# Side-chain edits in a nanobody against a NIPSNAP domain protein

The target was a NIPSNAP domain-containing protein from Actinomycetes, possibly a single domain of a longer chain.

Target sequence: MYQLRFYTLRTAEALQDYATVHWPRHIPSLRAFGVTTHGIWTDHDADTHRLVALIAYPDGADPGEVTAAYMASPEFAADMRGFDIGNIVDVEEVLLDPAALSPLS

Its site comprised β-strands bearing charged and aliphatic side chains, neighbouring helices rich in aromatic residues and methionine, and a few loop residues. The binder was a nanobody of 118 residues.

Starting nanobody: QVQLQESGGGLVQAGGSLRLSCAASGTMLQIGLEGWYRQAPGKEREFVATIPNERNFNYADSVKGRFTISRDNAKNTVYLQMNSLKPEDTAVYYCAVKWYFFPPSDYWGQGTQVTVSS

Predicted structure:
Amino acid sequence: MYQLRFYTLRTAEALQDYATVHWPRHIPSLRAFGVTTHGIWTDHDADTHRLVALIAYPDGADPGEVTAAYMASPEFAADMRGFDIGNIVDVEEVLLDPAALSPLS
Amino acid sequence: QVQLQESGGGLVQAGGSLRLSCAASGTMLQIGLEGWYRQAPGKEREFVATIPNERNFNYADSVKGRFTISRDNAKNTVYLQMNSLKPEDTAVYYCAVKWYFFPPSDYWGQGTQVTVSS
């Protein structure tokens, strides 16, 4: 099961920090919980201050259960160290099933 | 489980004020992003305001300077103070708690109608 996650940040500086400091920490930590990060992008429209991530949960895993385990972990606490949650304006998410013949399946 | 209940909507003349309340029942969620969204007839639901913590407040450009989001932790309630209301603010207003990591469910209230007459 795949998920798109959209994070809107308050400023361009907060977006850059989230994309270059905190998401690189999330990637190996999520992998240890069986979650693959396929990509992290910033919106081409610089005024949006938006980060987009595509992740995949392990086959047969409950995304909520995996997420709860990660959030309870010392890895999550370390990954969020120095992150100011006040810079998050909005979060959106979409769970996705691969279409037939999708290159990611 | 969290349940959200909006109140405070109604009919008001342009230039008037309303205060919306969103009472949360159930377990207090410390990592959720609390906010207000609105949907006018024939339009998609849009972002209005969010309050990630006690010192940070985010607003859509269309409401900045007129609307104020706040939180009363003791009452487990989020407010939206709406001043200088315009007919364009007419919509159903929803409160929501959005999760950074818990797919697929955000928590949404049932909505409260705000109608601004000219």

Residues are numbered sequentially along each chain, not by an antibody convention. All structures and changes in binding were computed, and none was checked by experiment. Each step edited the current lead, initially the starting nanobody, and was compared with it.

## Step 1: N56I and P104D

Binder Asn56, in CDR2, rested against target Gly86, while Pro104, in CDR3, grazed target Glu93 and Leu95. Together, N56I and P104D were predicted to be affinity-reducing and were dropped. The variant had no reliable modelled placement. Aspartate may have been repelled by Glu93, but the two effects could not be separated.

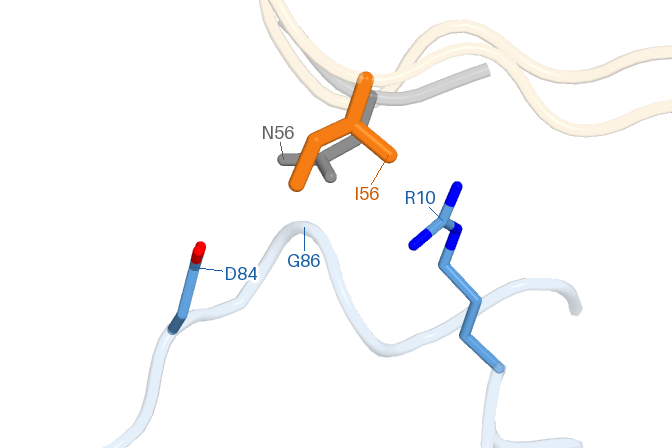
N56I near target Arg10, Asp84 and Gly86, with the old side chain gray, the new one orange and target residues blue. Dashes in these pictures mark polar contacts in a single prediction; a bond that most other predictions lack is treated as absent in the text.

## Step 2: I31Y

I31Y put a phenol ring in CDR1, where Ile31 had touched target Met71. Relative to the current lead, predicted affinity was lowered, and the edit was set aside. No dependable binding geometry emerged, leaving the cause uncertain.

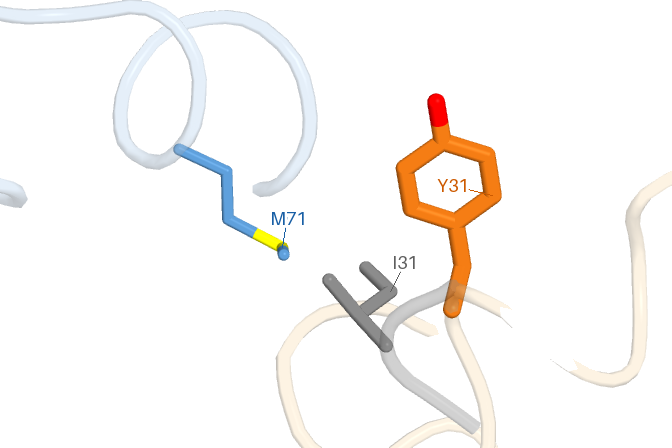
I31Y overlaid on the earlier design's pose, beside target Met71.

## Step 3: F57I and P103S

The backbone of CDR2 Phe57 hydrogen-bonded to target Arg10, and CDR3 Pro103 lay against target Pro63. With F57I and P103S, affinity was expected to hold roughly steady, so the lead stayed unchanged.

Ile57 only brushed Arg10, while Ser103 made backbone hydrogen bonds to target Gln3 and Arg5. Binder Phe101 gained backbone bonds to target Arg5 and Tyr7 and touched Tyr18, but left Met71; binder Tyr100 lost its bond to Arg5. Gains and losses plausibly cancelled.

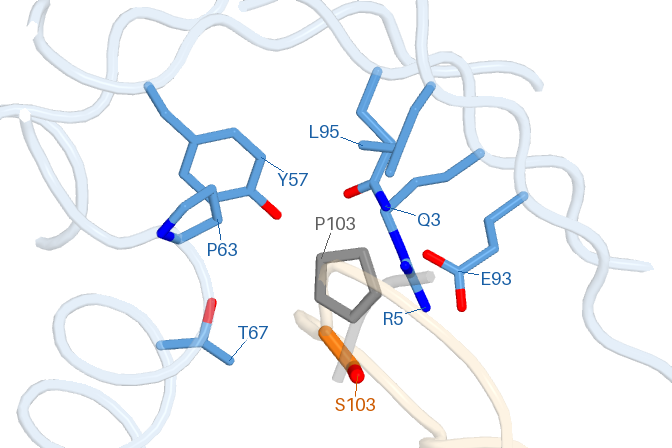
P103S among target residues including Gln3, Arg5 and Pro63.

## Step 4: L33Y and N58V

CDR1 Leu33 contacted target Asp90, and CDR2 Asn58 hydrogen-bonded to target Arg10 while touching Val89. The pair L33Y and N58V was computed to be affinity-reducing and was discarded. The complex could not be modelled with confidence. Tyrosine's bulk or valine's inability to form side-chain hydrogen bonds could have been responsible.

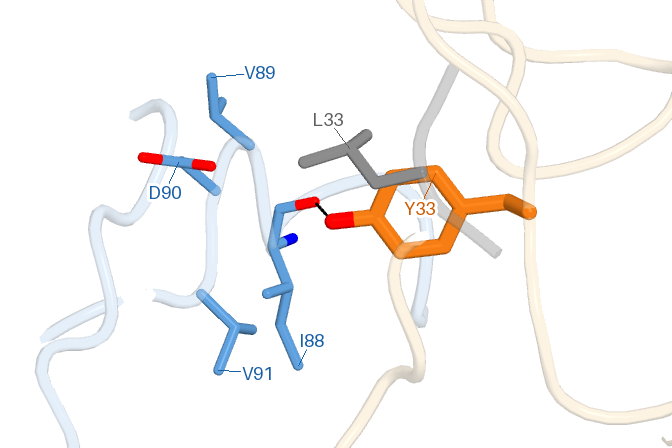
L33Y beside target Ile88, Val89, Asp90 and Val91.

## Step 5: L33N and N56Y

L33N made the residue touching target Asp90 polar, and N56Y enlarged the one against target Gly86. Predicted affinity fell below that of the current lead, which was retained. With no trustworthy geometry, neither edit could be singled out.

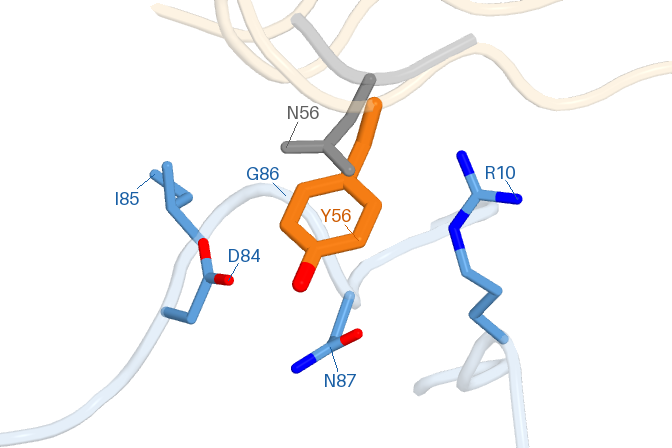
N56Y overlaid on the earlier design's pose, near target Asp84, Gly86 and Asn87.

## Step 6: F102V

F102V shrank CDR3 Phe102, which lay against target Thr67 and Ala68 on the helical side of the site. Carrying valine, the binder was expected to bind about as well as before, and the edit was not adopted. Val102 gave up those contacts and formed a backbone hydrogen bond to target Tyr57, suggesting that the ring was dispensable.

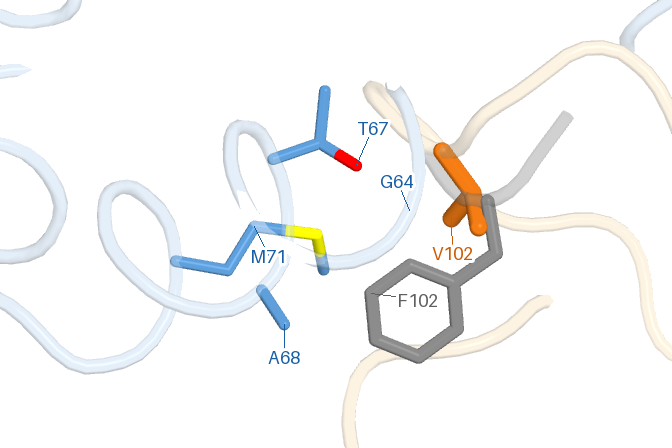
F102V near target Gly64, Thr67, Ala68 and Met71.

## Step 7: Y100N

CDR3 Tyr100 bonded through its backbone to target Arg5 and Tyr7 and nestled against Ile85, Ile88 and Val91. Y100N was predicted to be affinity-reducing and was rejected. No convincing complex resulted. A small polar amide was probably a poor match for these nonpolar neighbours.

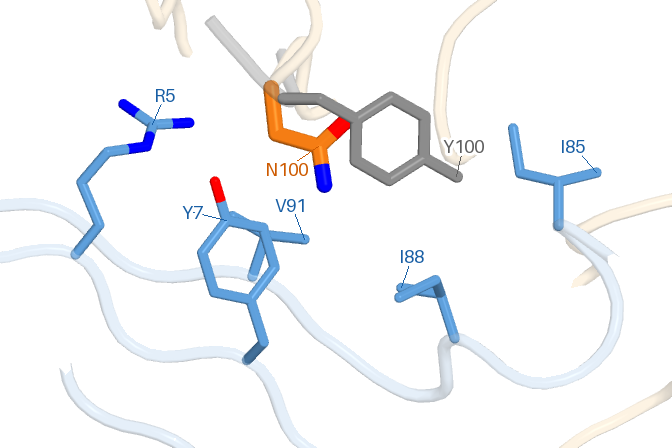
Y100N overlaid on the earlier design's pose, with target Arg5, Tyr7, Ile85, Ile88 and Val91.

## Step 8: K98T

CDR3 Lys98 formed a salt bridge with target Asp90 and a hydrogen bond to the backbone of Val91. K98T lowered predicted affinity relative to the current lead and was not kept. The binder's position became uncertain, likely because threonine has neither the charge nor the reach for these interactions.

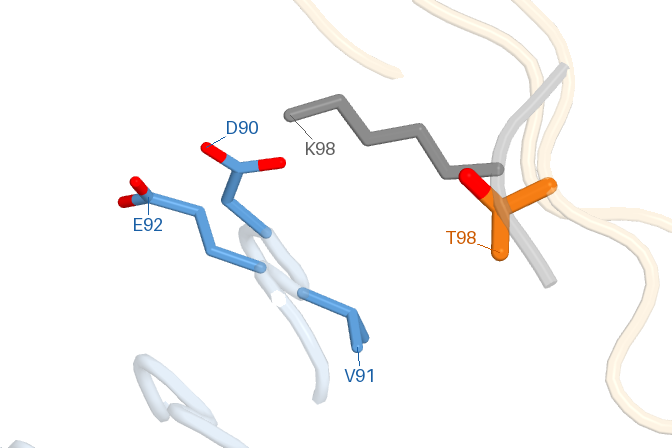
K98T overlaid on the earlier design's pose, beside target Asp90, Val91 and Glu92.

## Step 9: Y100R

Y100R replaced the ring against target Ile85, Ile88 and Val91 with a long, positively charged side chain. Affinity was expected to fall, and Tyr100 remained. No reliable pose was found. Placing a charge among nonpolar residues and near target Arg5 was presumably costly.

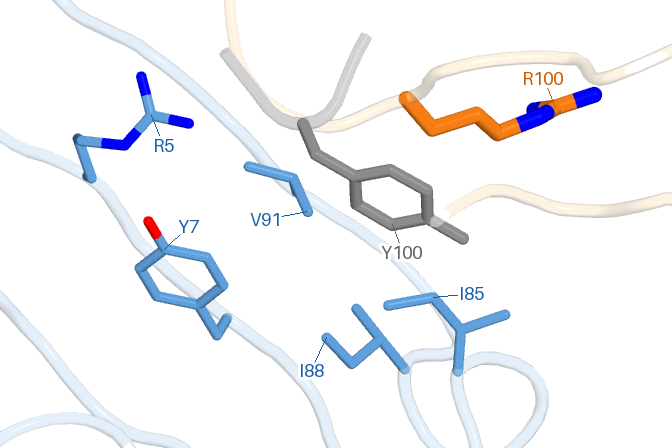
Y100R among target Arg5, Tyr7, Ile85, Ile88 and Val91.

## Step 10: N58D

N58D exchanged the amide that bonded to target Arg10, beside Val89, for a carboxylate of similar size. The edit was computed to be affinity-reducing and was dropped. A salt bridge to Arg10 might have seemed likely, but no credible complex emerged, hinting that the amide itself mattered.

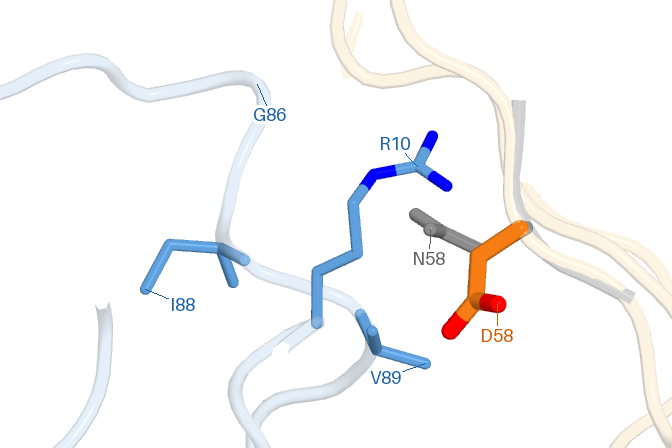
N58D overlaid on the earlier design's pose, near target Arg10, Ile88 and Val89.

## Step 11: F102G

F102G removed the side chain that touched target Thr67 and Ala68. Predicted affinity was raised, and this variant became the current lead.

The Gly102 backbone hydrogen-bonded to target Gln3 and Arg5, and binder Phe101 gained contact with target Leu30. Since valine had been neutral, the benefit probably came from glycine's particular freedom to bend and bring the main chain close to the strand.

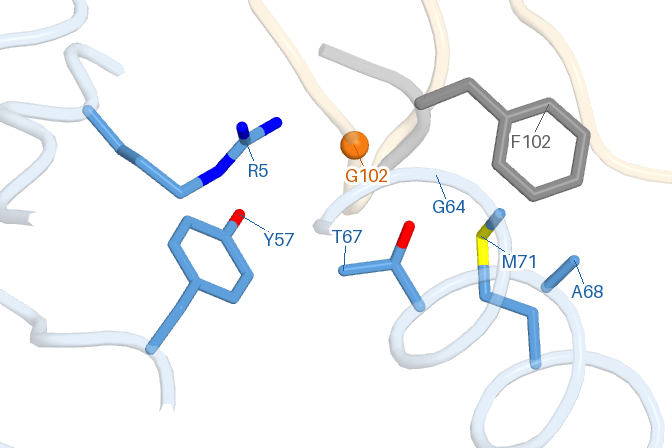
F102G near target Arg5, Tyr57, Thr67 and Ala68.

## Step 12: I31Y and P104G

In the current lead, Ile31 touched target Met71, and Pro104 rested on target Glu93 and Leu95. With I31Y and P104G, affinity was expected to rise, and both were carried forward.

Tyr31 reached the hydrophobic cluster of target Phe76, Met80 and Ile85. Gly104, which has the backbone NH that proline lacks, made a main-chain hydrogen bond to Glu93, although binder Pro103 lost contact with target Pro63. I31Y alone had fared worse in step 2, so its value may have depended on the altered CDR3, or P104G may have supplied the gain.

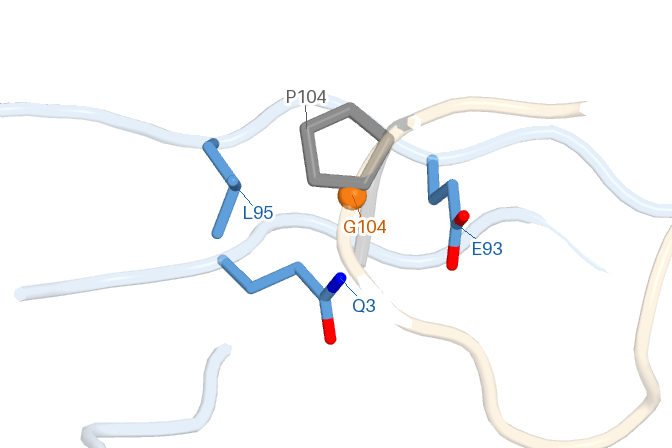
P104G beside target Gln3, Glu93 and Leu95.

## Step 13: K98M

Lys98 still paired with target Asp90 and both bonded to and touched Val91. K98M, of similar length but uncharged, was predicted to be affinity-reducing and was discarded. Met98 kept only the nonpolar contact with Val91. Together with K98T, this suggested that lysine's charged tip was the essential feature.

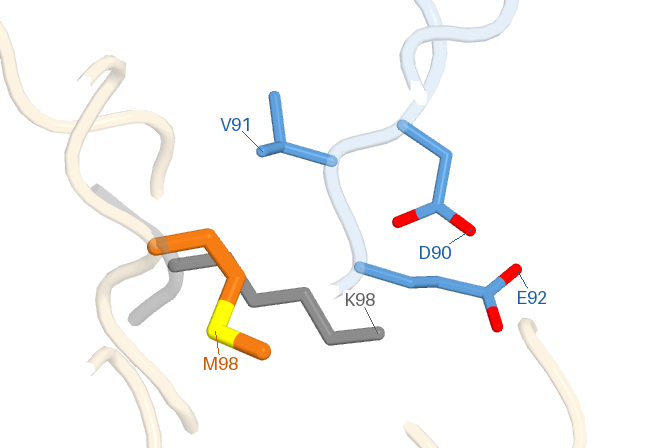
K98M beside target Asp90, Val91 and Glu92.

## Step 14: Y100L

By now Tyr100 touched target Tyr7, Tyr18, His26, Phe76, Met80 and Ile85. It hydrogen-bonded to Tyr18 and His26 and, through its backbone, to Arg5 and Tyr7. Y100L raised predicted affinity over the current lead and was adopted.

Leu100 kept the backbone bonds and fitted against target Met80, Ile85 and Ile88. Binder Phe47 gained contact with target Asp90, and binder Pro52 with Ile85. Given the earlier results with asparagine and arginine, hydrophobic fit seemed to matter more than side-chain hydrogen bonding.

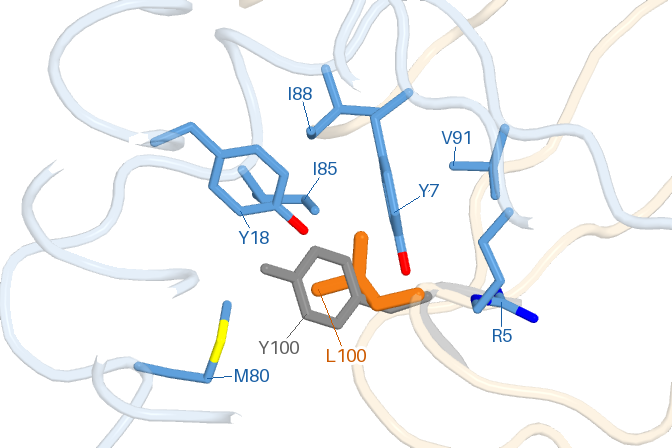
Y100L among target residues including Tyr18, Met80, Ile85 and Ile88.

## Step 15: T50P

CDR2 Thr50 hydrogen-bonded to the backbone of target Val89. With T50P, affinity was expected to fall steeply, and the edit was rejected.

Pro50 made no lasting contact. Framework Tyr37 lost target Asp90 and framework Phe47 lost Val89, while binder Leu33 gained target Ile88 and Val91, and Leu100 gained Phe76. Proline lacks the hydroxyl and may also have distorted the binder's strand, shifting the interface.

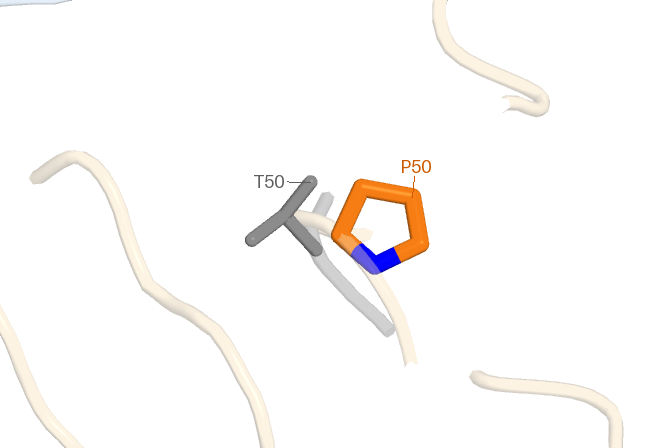
T50P with the old binder overlaid on the new pose and no target residue near enough to draw.

## Step 16: N58D

N58D was tried on the current lead, where Asn58 bonded to target Arg10 and the backbone of Ile88 and touched Val89. It was computed to be strongly affinity-reducing and was not kept.

Asp58 held no stable contact. Binder Tyr37 lost target Asp90 and binder Tyr31 lost Met80; new contacts from Leu33 to target Ile88 and Leu100 to Phe76 did not compensate. Aspartate cannot donate a hydrogen bond to a backbone carbonyl, which may explain both N58D results.

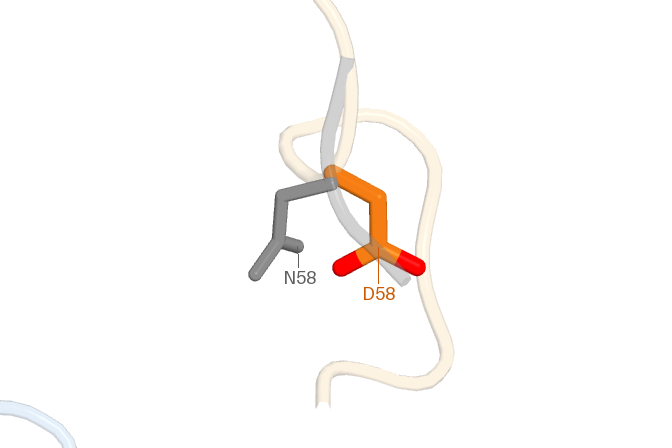
N58D with the old binder overlaid on the new pose and no target residue near enough to draw.

## Step 17: L33I

L33I moved the branch point of Leu33, which touched target Asp90. Relative to the current lead, predicted affinity was raised, and the edit was kept. Ile33 lay against target Ile85 and Ile88 instead, probably better partners for an aliphatic group than a carboxylate.

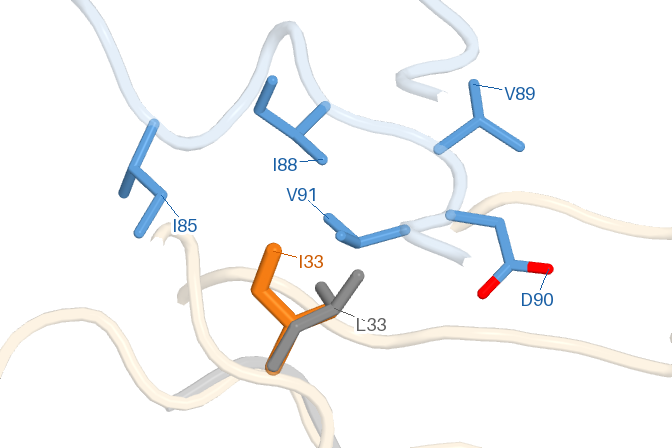
L33I near target Ile85, Ile88 and Asp90.

## The resulting design

The best design carried I31Y, L33I, Y100L, F102G and P104G. It was predicted to bind far better than the starting nanobody, with a confidently modelled interface.

Final sequence: QVQLQESGGGLVQAGGSLRLSCAASGTMLQYGIEGWYRQAPGKEREFVATIPNERNFNYADSVKGRFTISRDNAKNTVYLQMNSLKPEDTAVYYCAVKWLFGPGSDYWGQGTQVTVSS

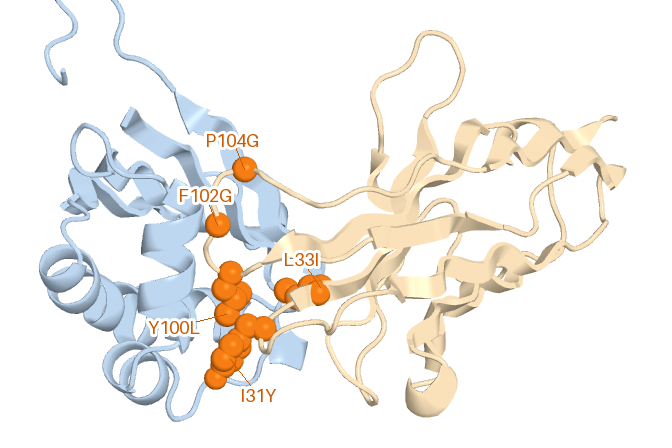
The final complex, with the target pale blue, the binder pale orange and the changed side chains as orange spheres.

## What the target wants from a binder

Along the target's Ile88 to Val91 stretch, the predictions favored precise polar partners: Lys98 for Asp90 and the Val91 backbone, Thr50 for the Val89 backbone, and Asn58 for Arg10 and the Ile88 backbone. Framework Tyr37 and Phe47, never edited, supported this edge.

At the hydrophobic patch around target Met80, Ile85 and Ile88, they favored aliphatic Leu100 and Ile33, with Tyr31 alongside only in the context of the glycine-containing CDR3. Binder Phe101, also unedited, sat among target Trp23, His26, Leu30, Tyr70 and Phe76. Further along CDR3, they favored glycine at 102 and, less certainly, at 104, allowing backbone bonds to target Gln3, Arg5, Tyr57 and Glu93.

The predictions argued against removing the charge at binder position 98, introducing proline at 50 or aspartate at 58, and placing asparagine or arginine at 100. Larger side chains at 56, and tyrosine or asparagine at 33, appeared only in unfavorable pairs and remained suspect rather than excluded.